# Reading a Nanobody Interface on Bacterial Ferrous Iron Transport Protein A

Target, ferrous iron transport protein A from bacteria (possibly one domain of it): MESVMKLSECRSGDIVLITEIDSHVSGTLRLRELGVLEGVDLKVIKSSNPMLLHVNESRIALDRELAAAISVNYMVSASGNQTC

Starting binder, a nanobody: EVQLLESGGGLVQAGDSLRLSCAASGRPVSDLAMGWFRQAPGKEREFVAAIVGTGGATYYADSVKGRFTISRDNAKNTVYLQMNSLKPEDTAIYYCAADRYAGVIAVDEPDEYDYWGQGTQVTVSS

Both chains are numbered sequentially as shown, not by an antibody scheme. Each verdict on binding here is a prediction, resting on a score computed from a modelled interface; nothing has been measured.

The target's site mixes charge and grease. R30, L31, E33, L34, E65 and L66 lie in helices; K46, L52 and S58 to L62 lie in strands; S26, G27, N49, P50 and D63 lie in loops. The nanobody's CDR2 covers the edge near P50: V52 and A57 pack there, A57 also meets N49, and Y59 lies on K46 and L52. Framework K65 sits near K46, a pairing of like charges.

CDR3 does most of the work. D99 and E112 form salt bridges with the target's R30, while R100 pairs with E33 despite lying close to R30. Y101 rests on G27 and R30. V104 packs among R30, L31, L34, L62 and L66. G103, I105 and V107 make backbone-to-backbone hydrogen bonds with D63, A61 and R59 in turn, and V107 also packs on R59 and A61. D108 forms a salt bridge with R59, and E109 hydrogen-bonds to S58.

Each candidate below is compared with the template, the best-ranked design so far.

## 1. Y101→V

The mutation Y101→V, in CDR3, is predicted to strengthen binding. Tyrosine packs on the target's G27 and R30, and valine touches the same two residues. Elsewhere, the binder's Y59 now also packs on P50. The aromatic ring seems unnecessary here, perhaps because a small greasy side chain covers the same surface, though the contacts only partly explain the gain. V101 enters the template.

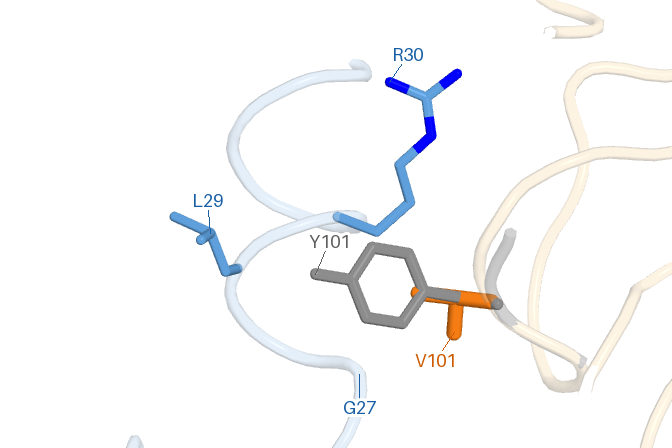
Y101→V with the old side chain in gray, the new one in orange, and target residues G27, L29 and R30 in blue. In every panel, a dashed line is a polar contact in that particular model; a bond that most other predictions lack is treated as absent in the text.

## 2. R100→W/G103→F/V104→L

R100→W/G103→F/V104→L, all in CDR3, is computed to be strongly unfavorable. In the template, R100 pairs with the target's E33, G103 bonds through its backbone to D63, and V104 packs among R30 and four leucine side chains. The model finds no reliable placement for the candidate, so its new contacts cannot be read. Tryptophan has no charge to offer E33, which may contribute, but the three mutations cannot be separated. The template is unchanged.

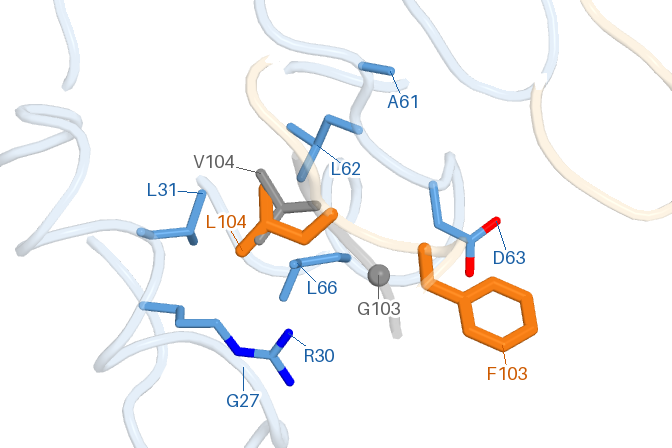
V104→L and G103→F, with target residues G27, R30, L31, A61, L62, D63 and L66.

## 3. V107→D

V107→D ranks far lower than the template. Valine packs on the target's R59 and A61 while its backbone bonds to R59. Aspartate keeps the backbone bond and the contact with R59 but loses A61. I105 picks up packing on A61, yet neighboring D108 loses its salt bridge with R59. A charged side chain probably suits the greasy A61 surface poorly, and being near the positive R59 does not compensate. V107 stays.

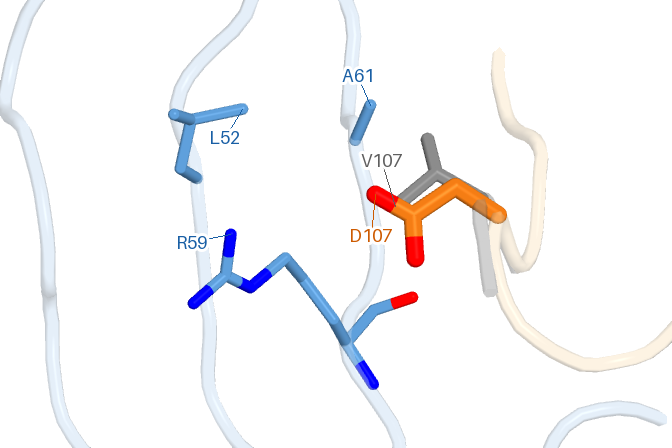
V107→D, with target residues L52, R59 and A61.

## 4. R100→Y/V104→E/A106→N

The combination R100→Y/V104→E/A106→N is predicted to be highly deleterious. R100 supplies the salt bridge to the target's E33, V104 fills the leucine-rich patch, and A106 only grazes L34, R59 and I60. No trustworthy pose emerges for the candidate. Glutamate at 104 would place a charge among leucines, a likely problem, although the result belongs to all three mutations together. None is carried forward.

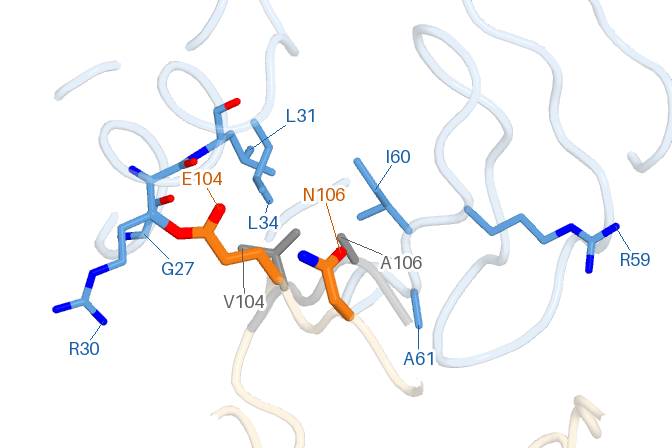
V104→E and A106→N, with target residues G27, R30, L31, L34, R59, I60 and A61.

## 5. G53→S/V104→I/E109→M

By the score, G53→S/V104→I/E109→M is far inferior to the template. G53, in CDR2, has only slight contact with the target's D63. V104 packs among R30, L31, L34, L62 and L66, and E109 hydrogen-bonds to S58. The modelled placement of the candidate is too uncertain to show what replaces these contacts. Methionine cannot reproduce glutamate's side-chain hydrogen bond, but that alone hardly accounts for so large a drop. The template remains as it was.

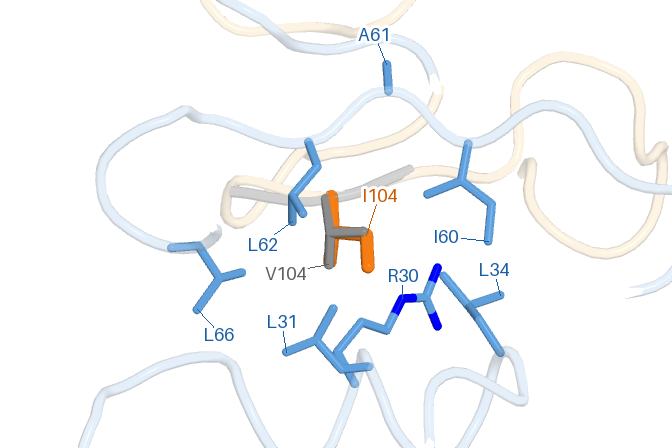
V104→I, with target residues R30, L31, L34, I60, A61, L62 and L66.

## 6. Y59→N/G103→L/A106→S

Y59→N/G103→L/A106→S is predicted to weaken binding severely. Y59, in CDR2, packs on the target's K46, P50 and L52 and hydrogen-bonds to R59. G103 makes its backbone bond to D63, and A106 has only light contact. Here too the model gives no dependable pose. Leucine may crowd a position where glycine has no side chain at all, but no single mutation can be blamed. All three are dropped.

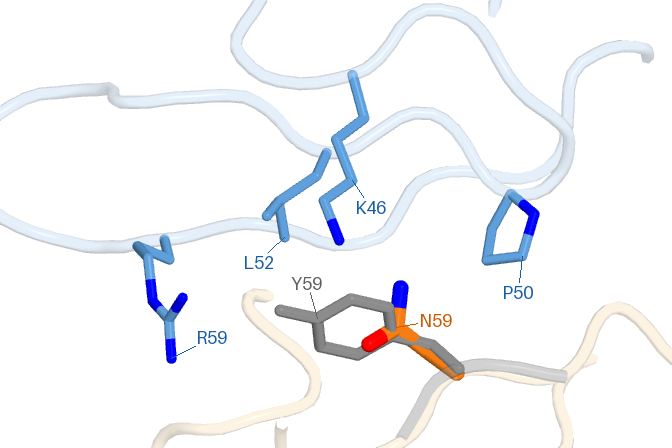
Y59→N laid onto the earlier design's pose, with target residues K46, P50, L52 and R59.

## 7. Y59→F/G103→S/I105→T

With Y59→F/G103→S/I105→T, the candidate ranks much lower. This time the interface can be read. F59 packs on the target's L52 and A61, giving up K46, P50 and the hydrogen bond to R59; phenylalanine lacks tyrosine's hydroxyl. S103 and T105 both keep their backbone bonds, to D63 and A61. A57 loses N49, and two like-charge approaches disappear, K65 to K46 and R100 to R30. These changes do not fully explain the size of the loss. The template holds.

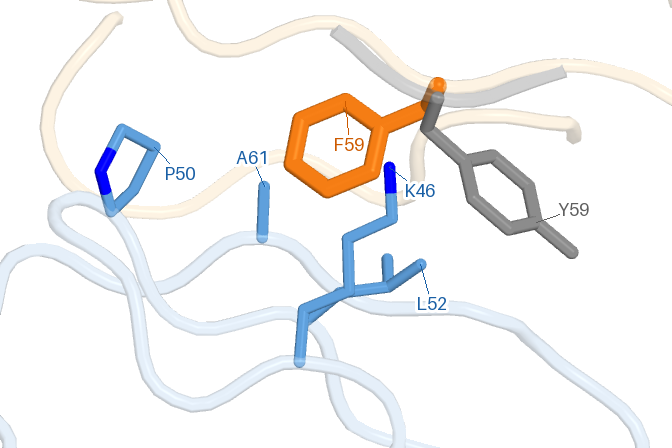
Y59→F with the old binder laid onto the new pose, and target residues K46, P50, L52 and A61.

## 8. D99→Y

D99→Y is computed to be strongly unfavorable. Aspartate forms a salt bridge with the target's R30; tyrosine offers only a hydrogen bond. D108 gains a side-chain hydrogen bond to the backbone of R59 and packs on that residue, but A57 loses N49, and Y59 loses both P50 and its bond to R59. The simplest inference is that a neutral side chain cannot replace the negative charge facing R30. D99 is retained.

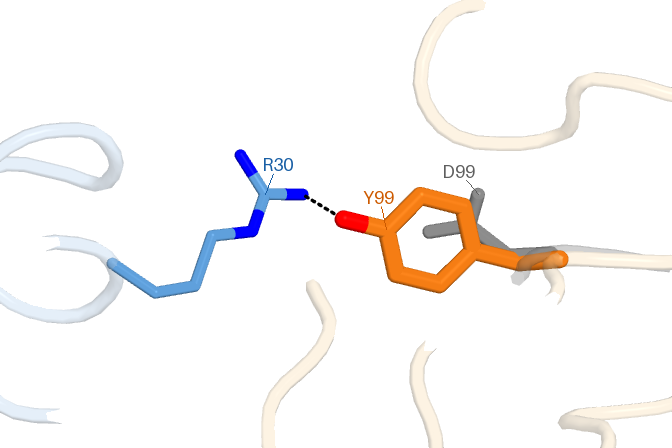
D99→Y with the old binder laid onto the new pose, and target residue R30.

## 9. T58→L/D99→E/I105→L

T58→L/D99→E/I105→L is predicted to be markedly deleterious. T58 merely brushes the target's N49 and P50, and L58 makes no lasting contact. E99 also fails to hold the target, so the salt bridge to R30 is lost, whereas L105 keeps its backbone bond to A61. The whole pose shifts: the binder's D62 reaches R59, while A57 loses N49 and Y59 loses P50 and R59. Glutamate has the right charge but is longer, which may matter, though the mutations are not isolated. The template is kept.

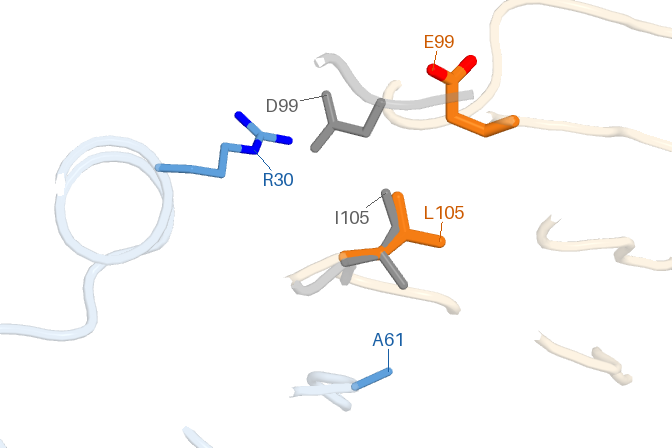
I105→L and D99→E, with target residues R30 and A61.

## 10. R100→M

The single mutation R100→M ranks far below the template. Arginine packs on the target's R30 and forms a salt bridge with E33; methionine finds no stable partner. Y59 also loses its hydrogen bond to R59, and V101 its contact with G27. Removing arginine relieves a like-charge approach to R30, yet the loss of positive charge opposite E33 probably costs more. R100 stays in place.

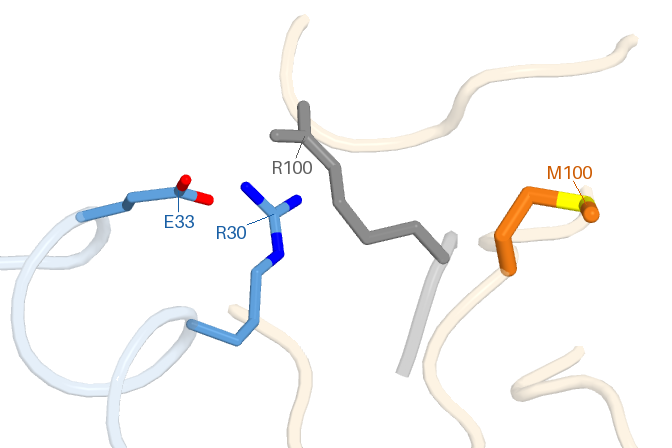
R100→M, with target residues R30 and E33.

## 11. A57→V

A57→V, in CDR2, is predicted to weaken binding, by a clear but not drastic margin. Alanine packs on the target's N49 and P50; valine packs on K46 and P50. T58 gains a hydrogen bond from its backbone to K46, and both Y59 and D108 now pack on R59. Against this, Y59 leaves P50 and D99 loses its salt bridge with R30. The extra bulk may disturb the fit enough to cost that charge pair. A57 is kept.

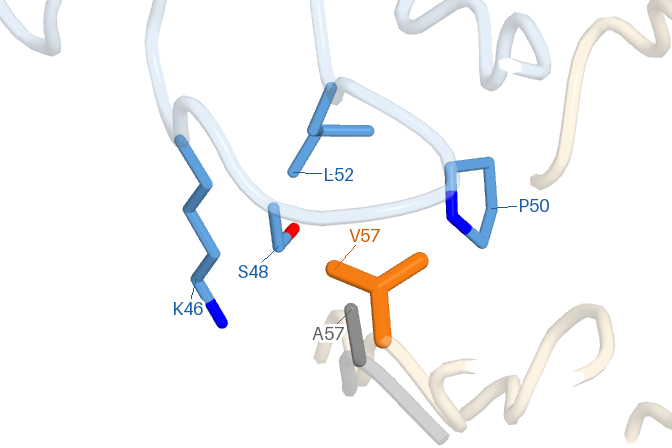
A57→V with the old binder laid onto the new pose, and target residues K46, S48, P50 and L52.

## 12. R100→D/G103→H/D108→E

R100→D/G103→H/D108→E is far inferior by the score. H103 gains packing on the target's S26, G27 and D63, plus a hydrogen bond to D63, and keeps the backbone bond. E108 preserves the salt bridge with R59 and packs on it. D100, however, has no steady contact, A57 loses N49, and Y59 loses P50 and R59. Aspartate shares the negative charge of E33, the residue R100 pairs with, so repulsion is a plausible factor within this combination. Nothing is carried forward.

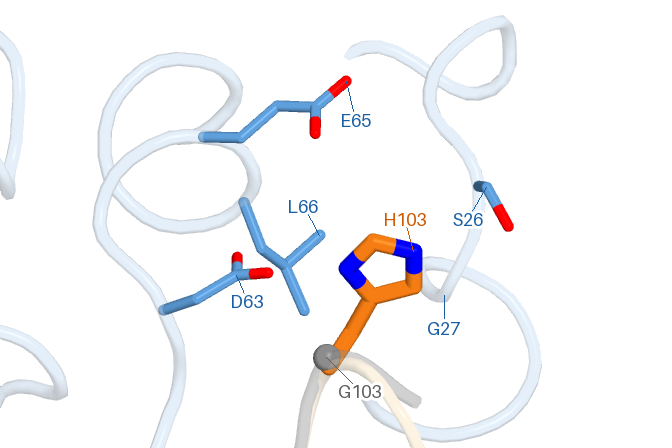
G103→H, with target residues S26, G27, D63, E65 and L66.

## 13. E112→I

E112→I, late in CDR3, is computed to be unfavorable, though not drastically so. Glutamate forms a salt bridge with the target's R30, bonds to it through its backbone, and packs on L34. Isoleucine keeps the last two contacts but not the salt bridge. D108 gains a side-chain hydrogen bond to the backbone of R59 and packs on it, while Y59 loses its bond to R59 and V107 its contact with A61. Losing the negative charge beside R30 is the likeliest reason. E112 remains.

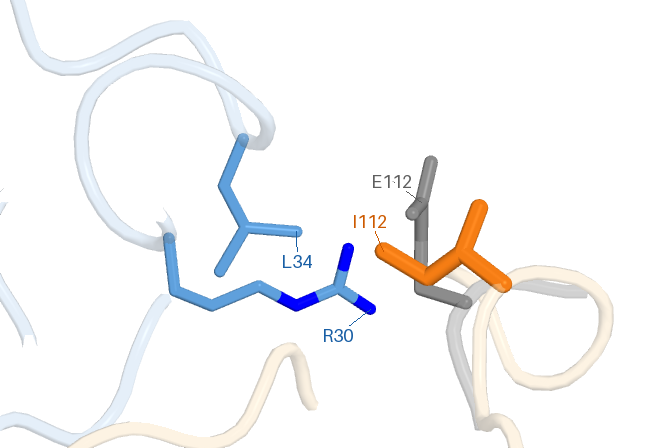
E112→I, with target residues R30 and L34.

## 14. V104→T/I105→L/V107→T

V104→T/I105→L/V107→T is predicted to weaken binding greatly. V104 packs on the target's leucine-rich patch, I105 bonds through its backbone to A61, and V107 does likewise to R59 while packing on R59 and A61. The candidate has no pose firm enough to interpret. Threonine is more polar than valine, which may suit these greasy surfaces less well, but the three effects remain entangled. The template does not change.

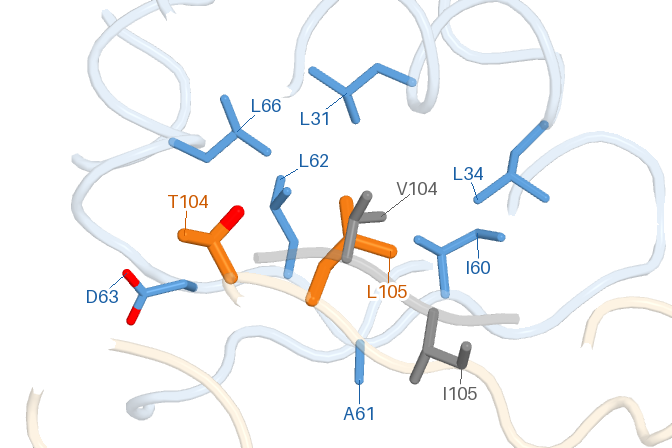
V104→T and I105→L laid onto the earlier design's pose, with target residues L31, L34, I60, A61, L62, D63 and L66.

## 15. Y59→L/V101→D/A106→M

Y59→L/V101→D/A106→M is predicted to strengthen binding. L59 has only light contact with the target's P50, L52 and A61, giving up tyrosine's packing and its bond to R59. D101 still packs on R30, and its side chain hydrogen-bonds to the backbone of G27. M106 packs on L34, S58 and I60, where alanine made only passing contact. I105 now packs on A61, and V107 on I60. Methionine's longer greasy side chain plausibly helps, but the credit cannot be divided. All three mutations enter the template.

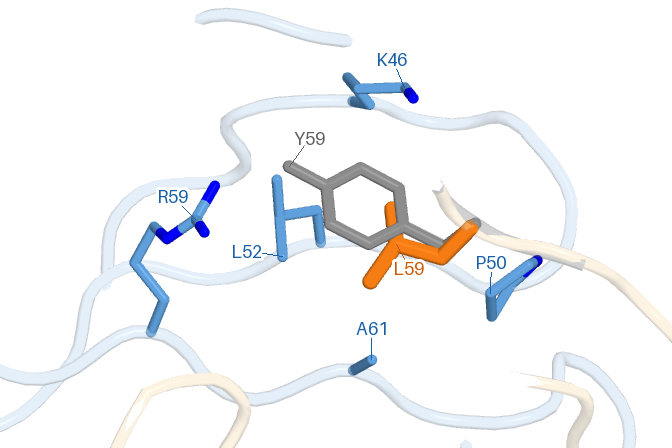
Y59→L, with target residues K46, P50, L52, R59 and A61.

## 16. G53→K/D101→Q/G103→F

G53→K/D101→Q/G103→F ranks far lower than the updated template. K53 packs on the target's P50 and forms a salt bridge with D63, and F103 packs on S26 and G27 while keeping its backbone bond to D63. Q101, though, loses G27 and R30 for faint contact with P50 and A61. A57 leaves P50, and R100 no longer packs on R30. New contacts evidently do not offset the disruption, perhaps because two glycines have become bulky residues. The template is retained.

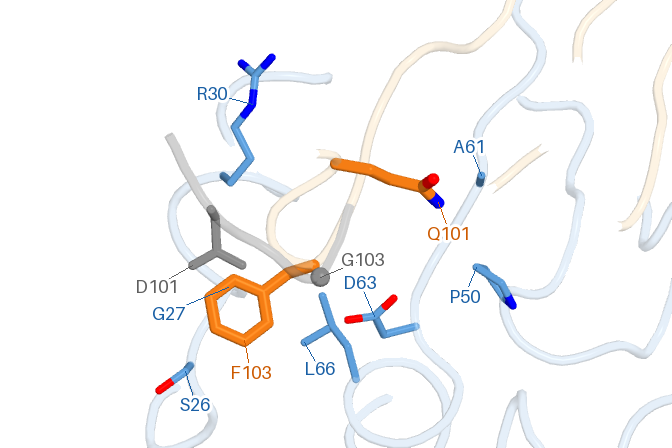
G103→F and D101→Q, with target residues S26, G27, R30, P50, A61, D63 and L66.

## 17. V107→F

V107→F is predicted to be deleterious, to a moderate degree. Phenylalanine packs on the same target residues as valine, R59, I60 and A61, but the backbone bond to R59 disappears. L59 gains packing on A61 as I105 loses it. The larger ring probably cannot fit without displacing the chain. V107 stays.

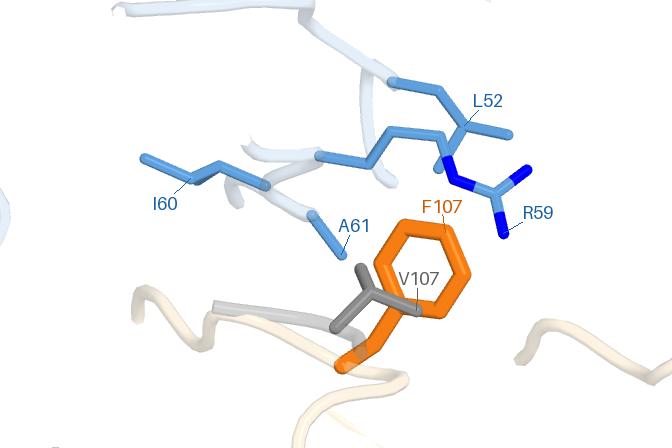
V107→F, with target residues L52, R59, I60 and A61.

## The final design

The best-ranked design is the starting nanobody with Y59→L/Y101→D/A106→M, and it is predicted to bind far more strongly than the start.

Final binder: EVQLLESGGGLVQAGDSLRLSCAASGRPVSDLAMGWFRQAPGKEREFVAAIVGTGGATLYADSVKGRFTISRDNAKNTVYLQMNSLKPEDTAIYYCAADRDAGVIMVDEPDEYDYWGQGTQVTVSS

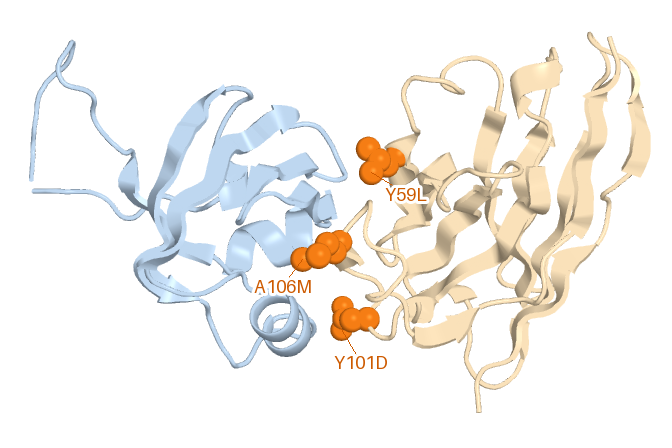
The whole final complex, with the target in pale blue, the binder in pale orange, and the side chains that differ from the start as orange spheres.

## What this target wants from a binder

The predictions favor matching charge around the target's R30 and E33. Negative side chains suit binder positions 99 and 112, and a positive one suits 100: the single mutations D99→Y, R100→M and E112→I all rank lower. Charge alone may not suffice at 99, since glutamate also fails there, though in company.

Between these charges, the predictions favor a compact, greasy CDR3. Valine is best at 107, where aspartate and phenylalanine each lose alone. Valine also looks best at 104, and glycine at 103, but every alternative tried there came with other mutations. The same doubt covers I105. At 106, methionine appears in the best design, while asparagine and serine appear only in poor combinations.

Position 101 tolerates change: valine outranks tyrosine, and aspartate is part of the best design. At 59, leucine is acceptable in that same combination, so tyrosine's extra contacts are not essential. In CDR2, small A57 is favored over valine.

What to avoid, on these predictions, is removing a charge that has a partner, placing a charge against the greasy surface at 107, or adding bulk where the fit is close. A new contact is no guarantee of a better rank; several candidates gain contacts and still fall.